Mutational analysis of a nanobody designed against LppU

The target is the Mycobacteroides lipoprotein LppU: MLTPVDCQDSRANYRVIQRVAKPQECVGDADRQYYQNDKDGEWTACLDLAWNSRNCMSFESKDLVSQVDCADSRALDRERPTQLLLNSATAAGCAYGGFAHPIRRFTVCTETQN

The starting nanobody, numbered sequentially like the target, is: EVQLVESGGGLVQPGGSLTLSCAASGSTSSINTMAWYRQAPGKKRELVAGISIGGNTNYMDSVKGRFTISRDNAKNSVYLQMNSLRAEDTAVYYCTAIEKRNGGREDLGYWGQGTLVTVSS

Backbone model:
């Protein structure tokens, strides 16, 4: 039923920012896209990673991202959000790097957990 | 490994202009963002301007309208045109190169040795 890219996880791991027909209609700096074509027609959910200050994001693969406890050493590639930079097209203002959104001009600064 | 070499610093009068240059060499294929920072004596290092590989820019408020960042992607070089210089712009200016990893994360990883800009009459 669920797949690694299934949109059912979007409330926990992703936030829907647009609903459009085709993926190319998503804003160019959306973090992910979820396309389907079913009996109700084709549509695309345009998604951002659902950062929150209480948890880390684990990037187990390009398609498998989950919110985890930042101290969970079993989780791979954990990123803790540290700051939101408004009106920023780059991660240059982040002390330890982050995730830039050049079109919508915001940057989520993060710190990689070891 | 990426090496960054800044140039173009010097002594200039208030109201004057300078152009800083920074060339990246080595393993440069993953560089996505280049930026200039500065550090004045006794102060923390601060971002001056950044530019993405696509040409999108951001500036600190106090330099907006006076400084212009640009880049030449073919030469892996970034430039900072500094106009209407003020005494408070006196600092060591550092170039940085920021790589983009799989998954979209940008890391602050490479720094030049710095070039001194002194604005004084």
């Amino acid at each position: 039923m669920l797949t690694p890219v299934d949109c059912q996880d979007s409330r926990a791991n992703y936030r829907v920012i647009q609903r459009v027909a085709k993926p190319q209609e998503c804003v160019g700096d959306a973090d992910r896209q979820y396309y389907q074509n079913d009996k109700d027609g084709e549509w695309t959910a345009c998604l951002d990673l659902a950062w929150n200050s209480r948890n880390c994001m684990s990037f187990e693969s390009k398609d498998l991202v989950s919110q985890v406890d930042c101290a969970d050493s079993r989780a791979l590639d954990r990123e803790r959000p540290t700051q939101l930079l408004l009106n920023s097209a780059t991660a240059a203002g982040c002390a330890y790097g982050g995730f830039a959104h050049p079109i919508r001009r915001f940057t989520v600064c993060t710190e990689t957990q070891n | 490994e990426v090496q960054l070499v800044e140039s173009g610093g010097g002594l200039v009068q208030p109201g004057g202009s300078l152009t800083l240059s920074c060339a990246a060499s080595g393993s440069t294929s993953s560089i996505n963002t280049m930026a200039w920072y500065r550090q004045a004596p006794g102060k923390k290092r601060e971002l001056v301007a950044g530019i993405s590989i696509g040409g999108n820019t951001n500036y600190m408020d106090s330099v907006k309208g006076r400084f212009t960042i640009s880049r030449d992607n073919a030469k892996n070089s970034v430039y900072l045109q500094m106009n209407s210089l003020r005494a408070e712009d006196t600092a060591v200016y550092y170039c940085t190169a920021i790589e983009k990893r799989n998954g979209g994360r940008e890391d602050l990883g490479y720094w030049g040795q710095g070039t001194l800009v002194t604005v004084s009459s």

All structures and binding effects are computed rather than measured, with variants judged by a model's score for the interface.

The first variant mutates the nanobody from G to N at position 103, in CDR3, where the glycine only grazes target F99. It is superior to the start by the score and becomes the baseline. N103 rests against target F59 and F99, suggesting that a side chain here covers aromatic surface that glycine cannot reach.

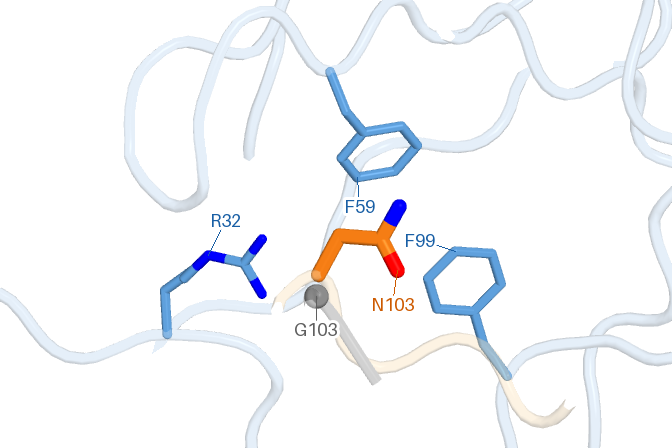
G to N at position 103 near target F59 and F99, with the old residue gray, the new orange and the target blue. The close-ups each come from a single predicted structure, whose polar contacts are dashed; the description keeps to bonds found in a majority of the models.

The next variant combines R to Y at position 101 with R to T at position 105. Both CDR3 arginines form salt bridges with target E79, and the second also lies along target G97 to F99 and hydrogen-bonds to Y96 and T110. The pair is predicted to weaken binding greatly and is discarded. The variant cannot be placed reliably on the target, so the cause remains open.

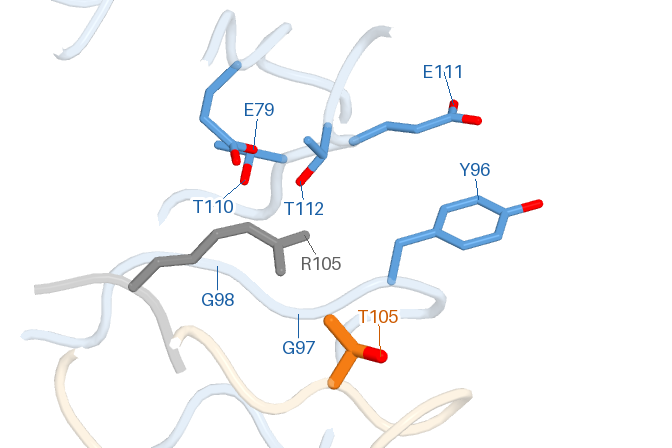
R to T at position 105, overlaid on the earlier pose near target E79, Y96 and T110.

Three mutations follow: N to Y at position 56, N to D at position 58 and N to R at position 102. In CDR2, N56 contacts target P102 and N58 hydrogen-bonds to target T90, while N102 in CDR3 brushes target K62. Superior by the score, this variant becomes the baseline. Y56 covers target P102 and I103. D58 hydrogen-bonds across the target loop from S88 to T90 and forms a salt bridge with target R105. Nanobody R102 finds no stable partner, so the gain probably comes from CDR2, although no mutation is tested alone.

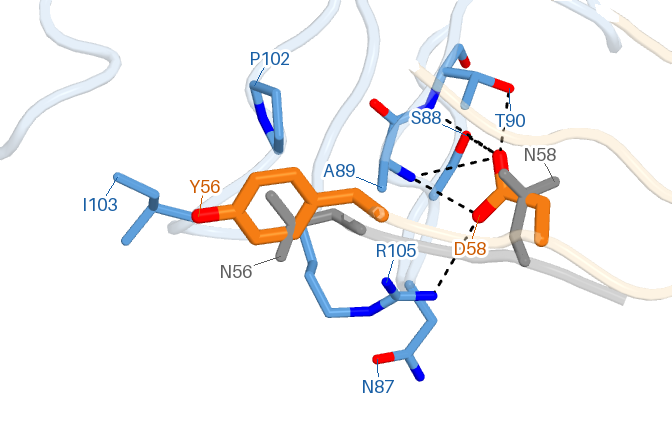
N to D at position 58 and N to Y at position 56, near target S88, T90, P102 and R105.

Within CDR3, I to L at position 98 is paired with D to V at position 107. The isoleucine sits against target A92, and the aspartate skims target Y96. The pair is predicted to strengthen binding and is carried forward. L98 spans target A91 and A92, and V107 meets target G97. Nanobody R101 loses its salt bridge, while nanobody R105 shifts its hydrogen bonding from target T110 to T112. A closer nonpolar fit against these small loop residues plausibly outweighs the losses.

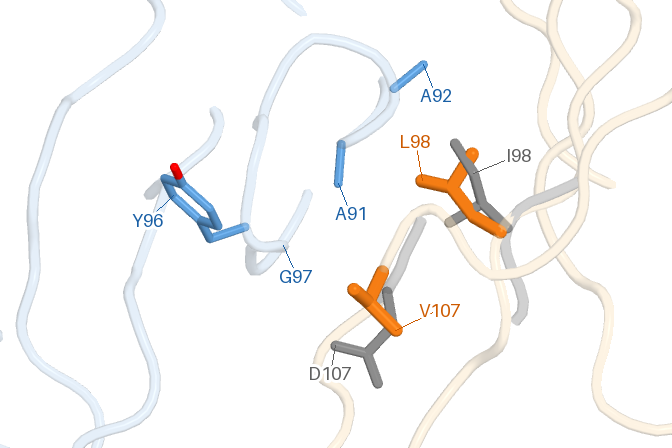
I to L at position 98 and D to V at position 107, near target A91, A92 and G97.

R to L at position 105 replaces the nanobody arginine that pairs with target E79 and hydrogen-bonds to Y96 and T112. The score is essentially unchanged, and the baseline stands. Leucine gives up the polar bonds but still lies against target E79 and G97 to F99, implying that covering this patch matters more than charge.

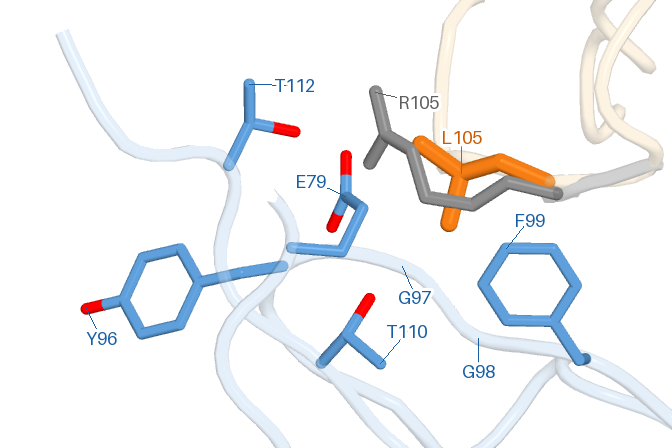
R to L at position 105, near target E79 and G97 to F99.

R to K at position 102 alters a residue in glancing contact with target F59 to K62 and D77. Predicted binding stays level, and arginine is retained. Lysine makes no lasting contact, so the exchange probably has little to disturb.

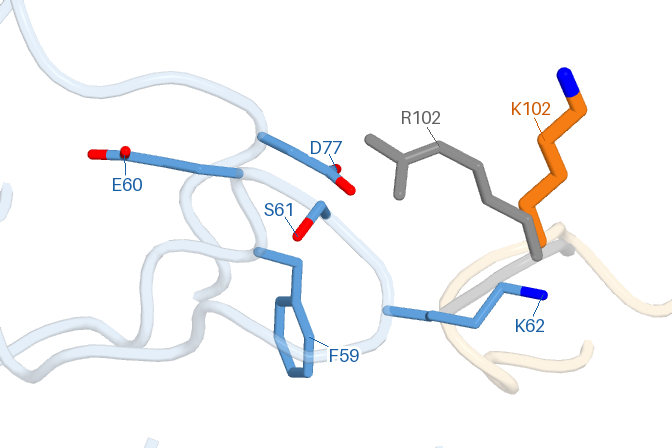
R to K at position 102, near target F59, K62 and D77.

Y to F at position 56 and D to L at position 58 change the ring on target P102 and I103 and the carboxylate holding target S88 to T90 and R105. This variant is far inferior by the score and is dropped. F56 still contacts target P102, with A89 replacing I103, but L58 hardly reaches the loop. Leucine's side chain offers neither hydrogen bonds nor charge, making it the likelier cause.

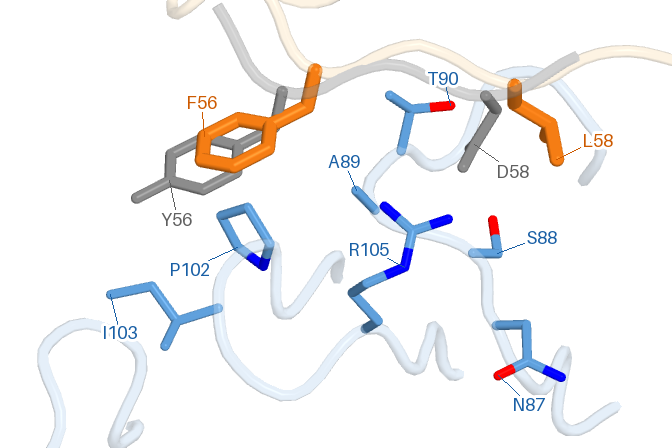
D to L at position 58 and Y to F at position 56, near target S88, T90, P102 and R105.

N to A at position 103 shortens the side chain resting on target F59. The score hardly moves, and asparagine stays. Alanine also reaches F59, suggesting that a small side chain suffices and the amide is dispensable.

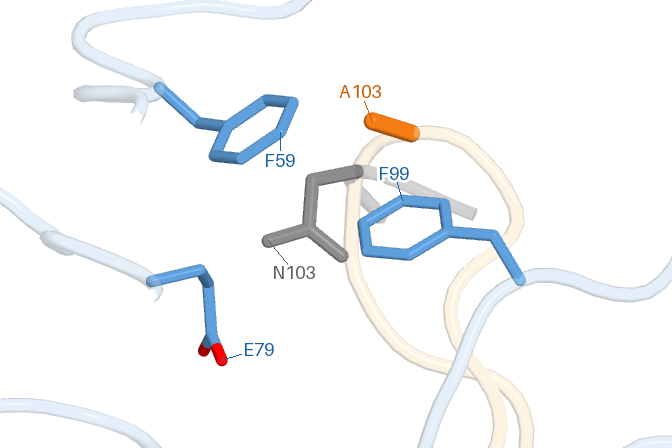
N to A at position 103, near target F59 and F99.

Another variant carries Y to W at position 56, R to S at position 102 and E to S at position 106. The old residues respectively cover target P102 and I103, graze the region around target K62, and hydrogen-bond backbone to backbone with target G98. No appreciable change in binding is predicted, and none is kept. W56 covers the same residues, S102 has no stable partner, and S106 preserves the backbone bond, which likely explains the tolerance.

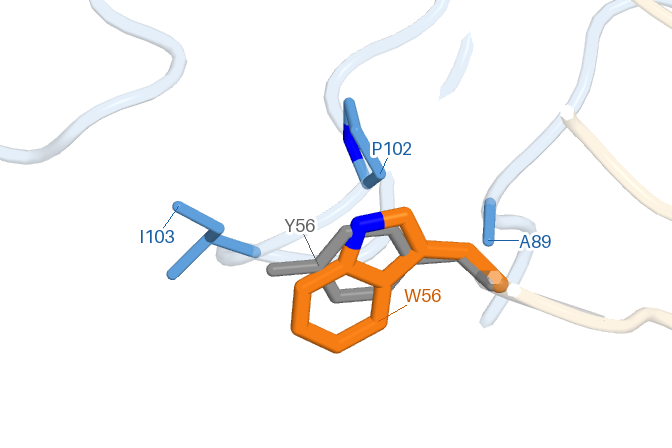
Y to W at position 56, near target P102 and I103.

Next come A to V at position 35, N to M at position 103 and G to K at position 104. The alanine, in CDR1, brushes target A92, the asparagine contacts target F59, and the glycine skims target G98 and F99. The combination is inferior by the score and is set aside. V35 now presses on target A92, M103 keeps the contact with F59, and K104 grazes target G28, A30 and G98. These contacts do not explain the decline.

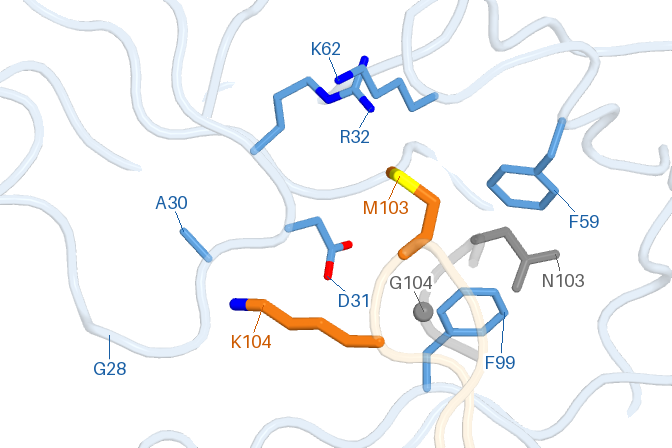
N to M at position 103 and G to K at position 104, near target G28, A30, F59 and F99.

L to F at position 108 enlarges a CDR3 residue lightly touching target A92, C94 and A95. By the score it is comparable to the baseline, which is retained. The ring settles on target A92, but nanobody R105 and V107 lose their packing against target G97, so gains and losses may cancel.

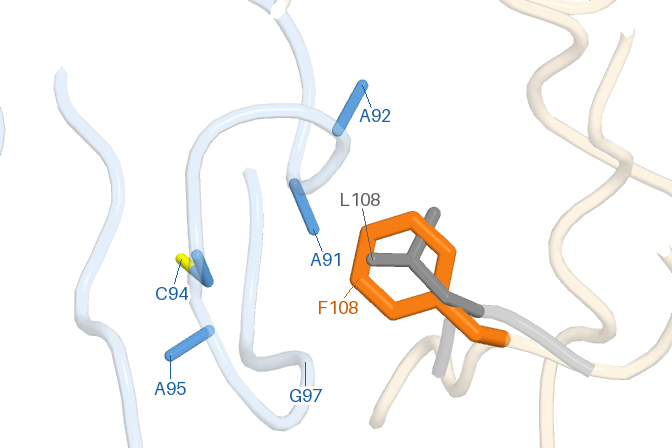
L to F at position 108, near target A92, C94 and G97.

D to Q at position 58 accompanies E to L at position 106. The aspartate engages target S88 to T90 and R105, and the glutamate's backbone bonds to target G98. The mutations are predicted to weaken binding sharply and are rejected. The nanobody shifts on the target, and neither new residue holds a contact. Since position 106 accepts serine, the longer, uncharged glutamine at 58 is the stronger suspect.

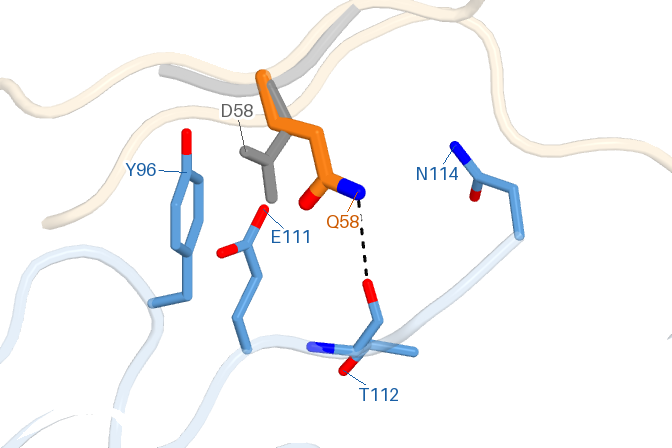
D to Q at position 58, with the old nanobody overlaid on the new pose, near target Y96, E111, T112 and N114.

E to W at position 106 is then made alone, at the residue whose backbone pairs with target G98. Predicted binding is about the same, so glutamate remains. Tryptophan keeps that bond and adds contact with target A91, while nanobody V107 loses its packing on target G97. This position appears to contribute mainly through its backbone.

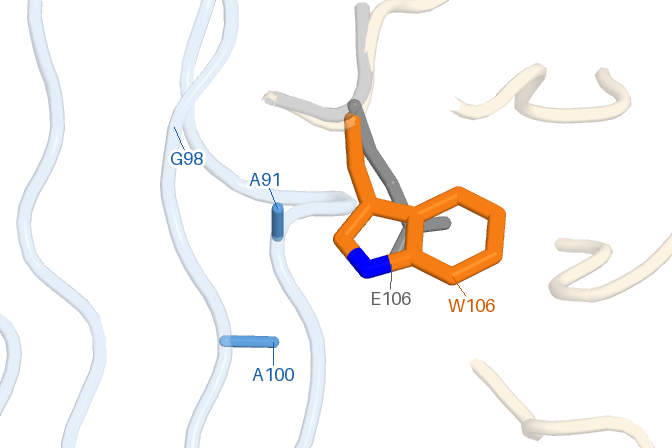
E to W at position 106, near target A91 and G98.

A further variant joins T to I at position 33, Y to N at position 56 and D to N at position 58. The CDR1 threonine rests on target T90, the tyrosine on target P102 and I103, and the aspartate bonds to target S88 to T90 and R105. The result is far inferior by the score and is not kept. I33 still meets target T90, but N56 makes only faint contact and N58 retains just a hydrogen bond to T90. Losing both the ring and the charge probably accounts for the fall.

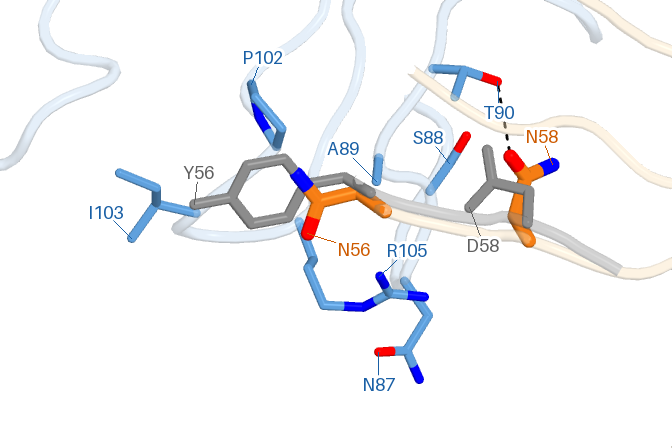
D to N at position 58 and Y to N at position 56, near target T90, P102, I103 and R105.

T to L at position 33, Y to K at position 56 and R to K at position 102 replace residues that respectively contact target T90, cover P102 and I103, and brush the K62 region. Together they are predicted to weaken binding greatly, and the baseline holds. L33 touches target T90 and A92, K56 only grazes the target, and K102 has no stable partner. A flexible, charged lysine probably suits the nonpolar patch poorly, though L33 may share the blame, since nanobody L98 loses its packing on target A92.

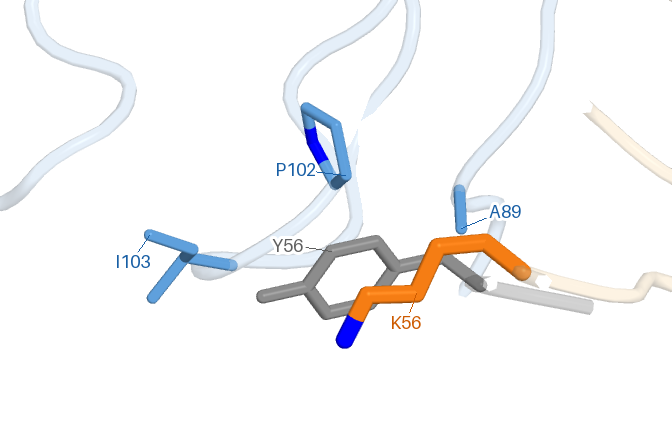
Y to K at position 56, near target A89, P102 and I103.

A to I at position 35, L to Y at position 98 and V to H at position 107 enlarge residues that respectively skim target A92, rest on A91 and A92, and meet G97. The variant is inferior by the score and is discarded. I35 and Y98 both sit against target A92, while H107 scarcely reaches target G97. Crowding around the alanines or the looser contact at 107 could be responsible.

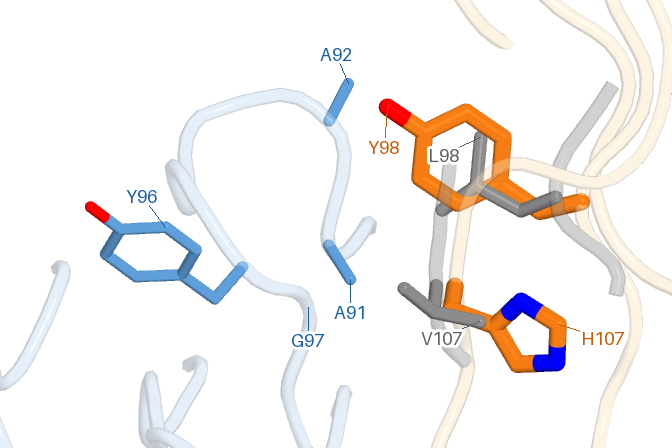
L to Y at position 98 and V to H at position 107, near target A91, A92 and G97.

I to R at position 51, R to Y at position 102 and L to H at position 108 affect residues with marginal contacts around target T90, K62 and A92, respectively. The score is effectively unaltered, and the baseline is kept. R51 holds no contact, but Y102 hydrogen-bonds to target D77 and the F59 backbone, and H108 to the backbone of target A92 and C94. Why these bonds bring no gain is unclear from the contacts.

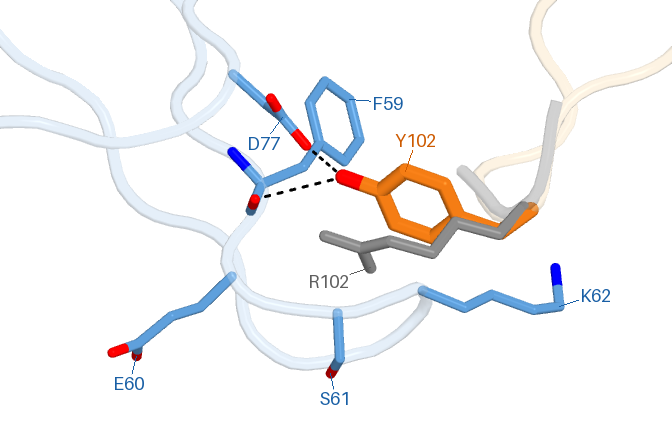
R to Y at position 102, near target F59, S61, K62 and D77.

The best design is the fourth variant, which carries Y56, D58, L98, R102, N103 and V107. It is far superior to the start by the score, and its interface is predicted with confidence: EVQLVESGGGLVQPGGSLTLSCAASGSTSSINTMAWYRQAPGKKRELVAGISIGGYTDYMDSVKGRFTISRDNAKNSVYLQMNSLRAEDTAVYYCTALEKRRNGREVLGYWGQGTLVTVSS

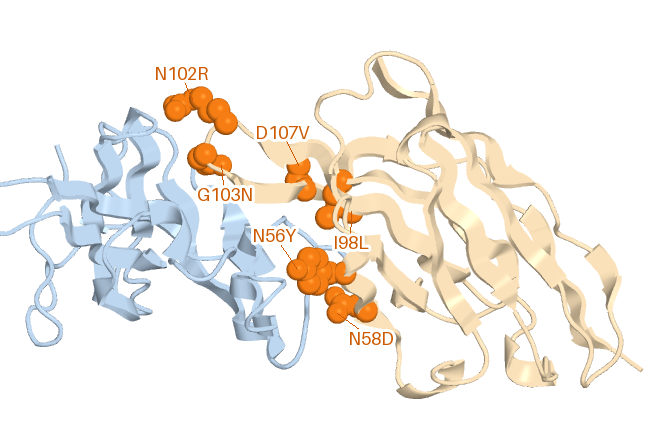
The final complex, with the target pale blue, the nanobody pale orange and side chains that differ from the start as orange spheres.

The predictions favor, above all, a CDR2 with aspartate at 58, bonding to target S88 to T90 and R105, and an aromatic residue at 56, tyrosine or tryptophan, over target P102 and I103. Nanobody T33, Y37 and L47 add contacts with target T90 and A92. In CDR3, the predictions favor moderate aliphatic side chains at 98 and 107 against target A91, A92 and G97, a small side chain at 103 against target F59, and arginine or leucine at 105 across target E79 and G97 to F99. Position 106 accepts varied side chains where its backbone bond to target G98 survives, and 102 and 108 are permissive.

The changes to avoid, all inferred from combined mutations, are removing the carboxylate at 58 or the ring at 56, substituting tyrosine and threonine together for the arginines at 101 and 105, and adding bulk at 35 alongside larger CDR3 residues.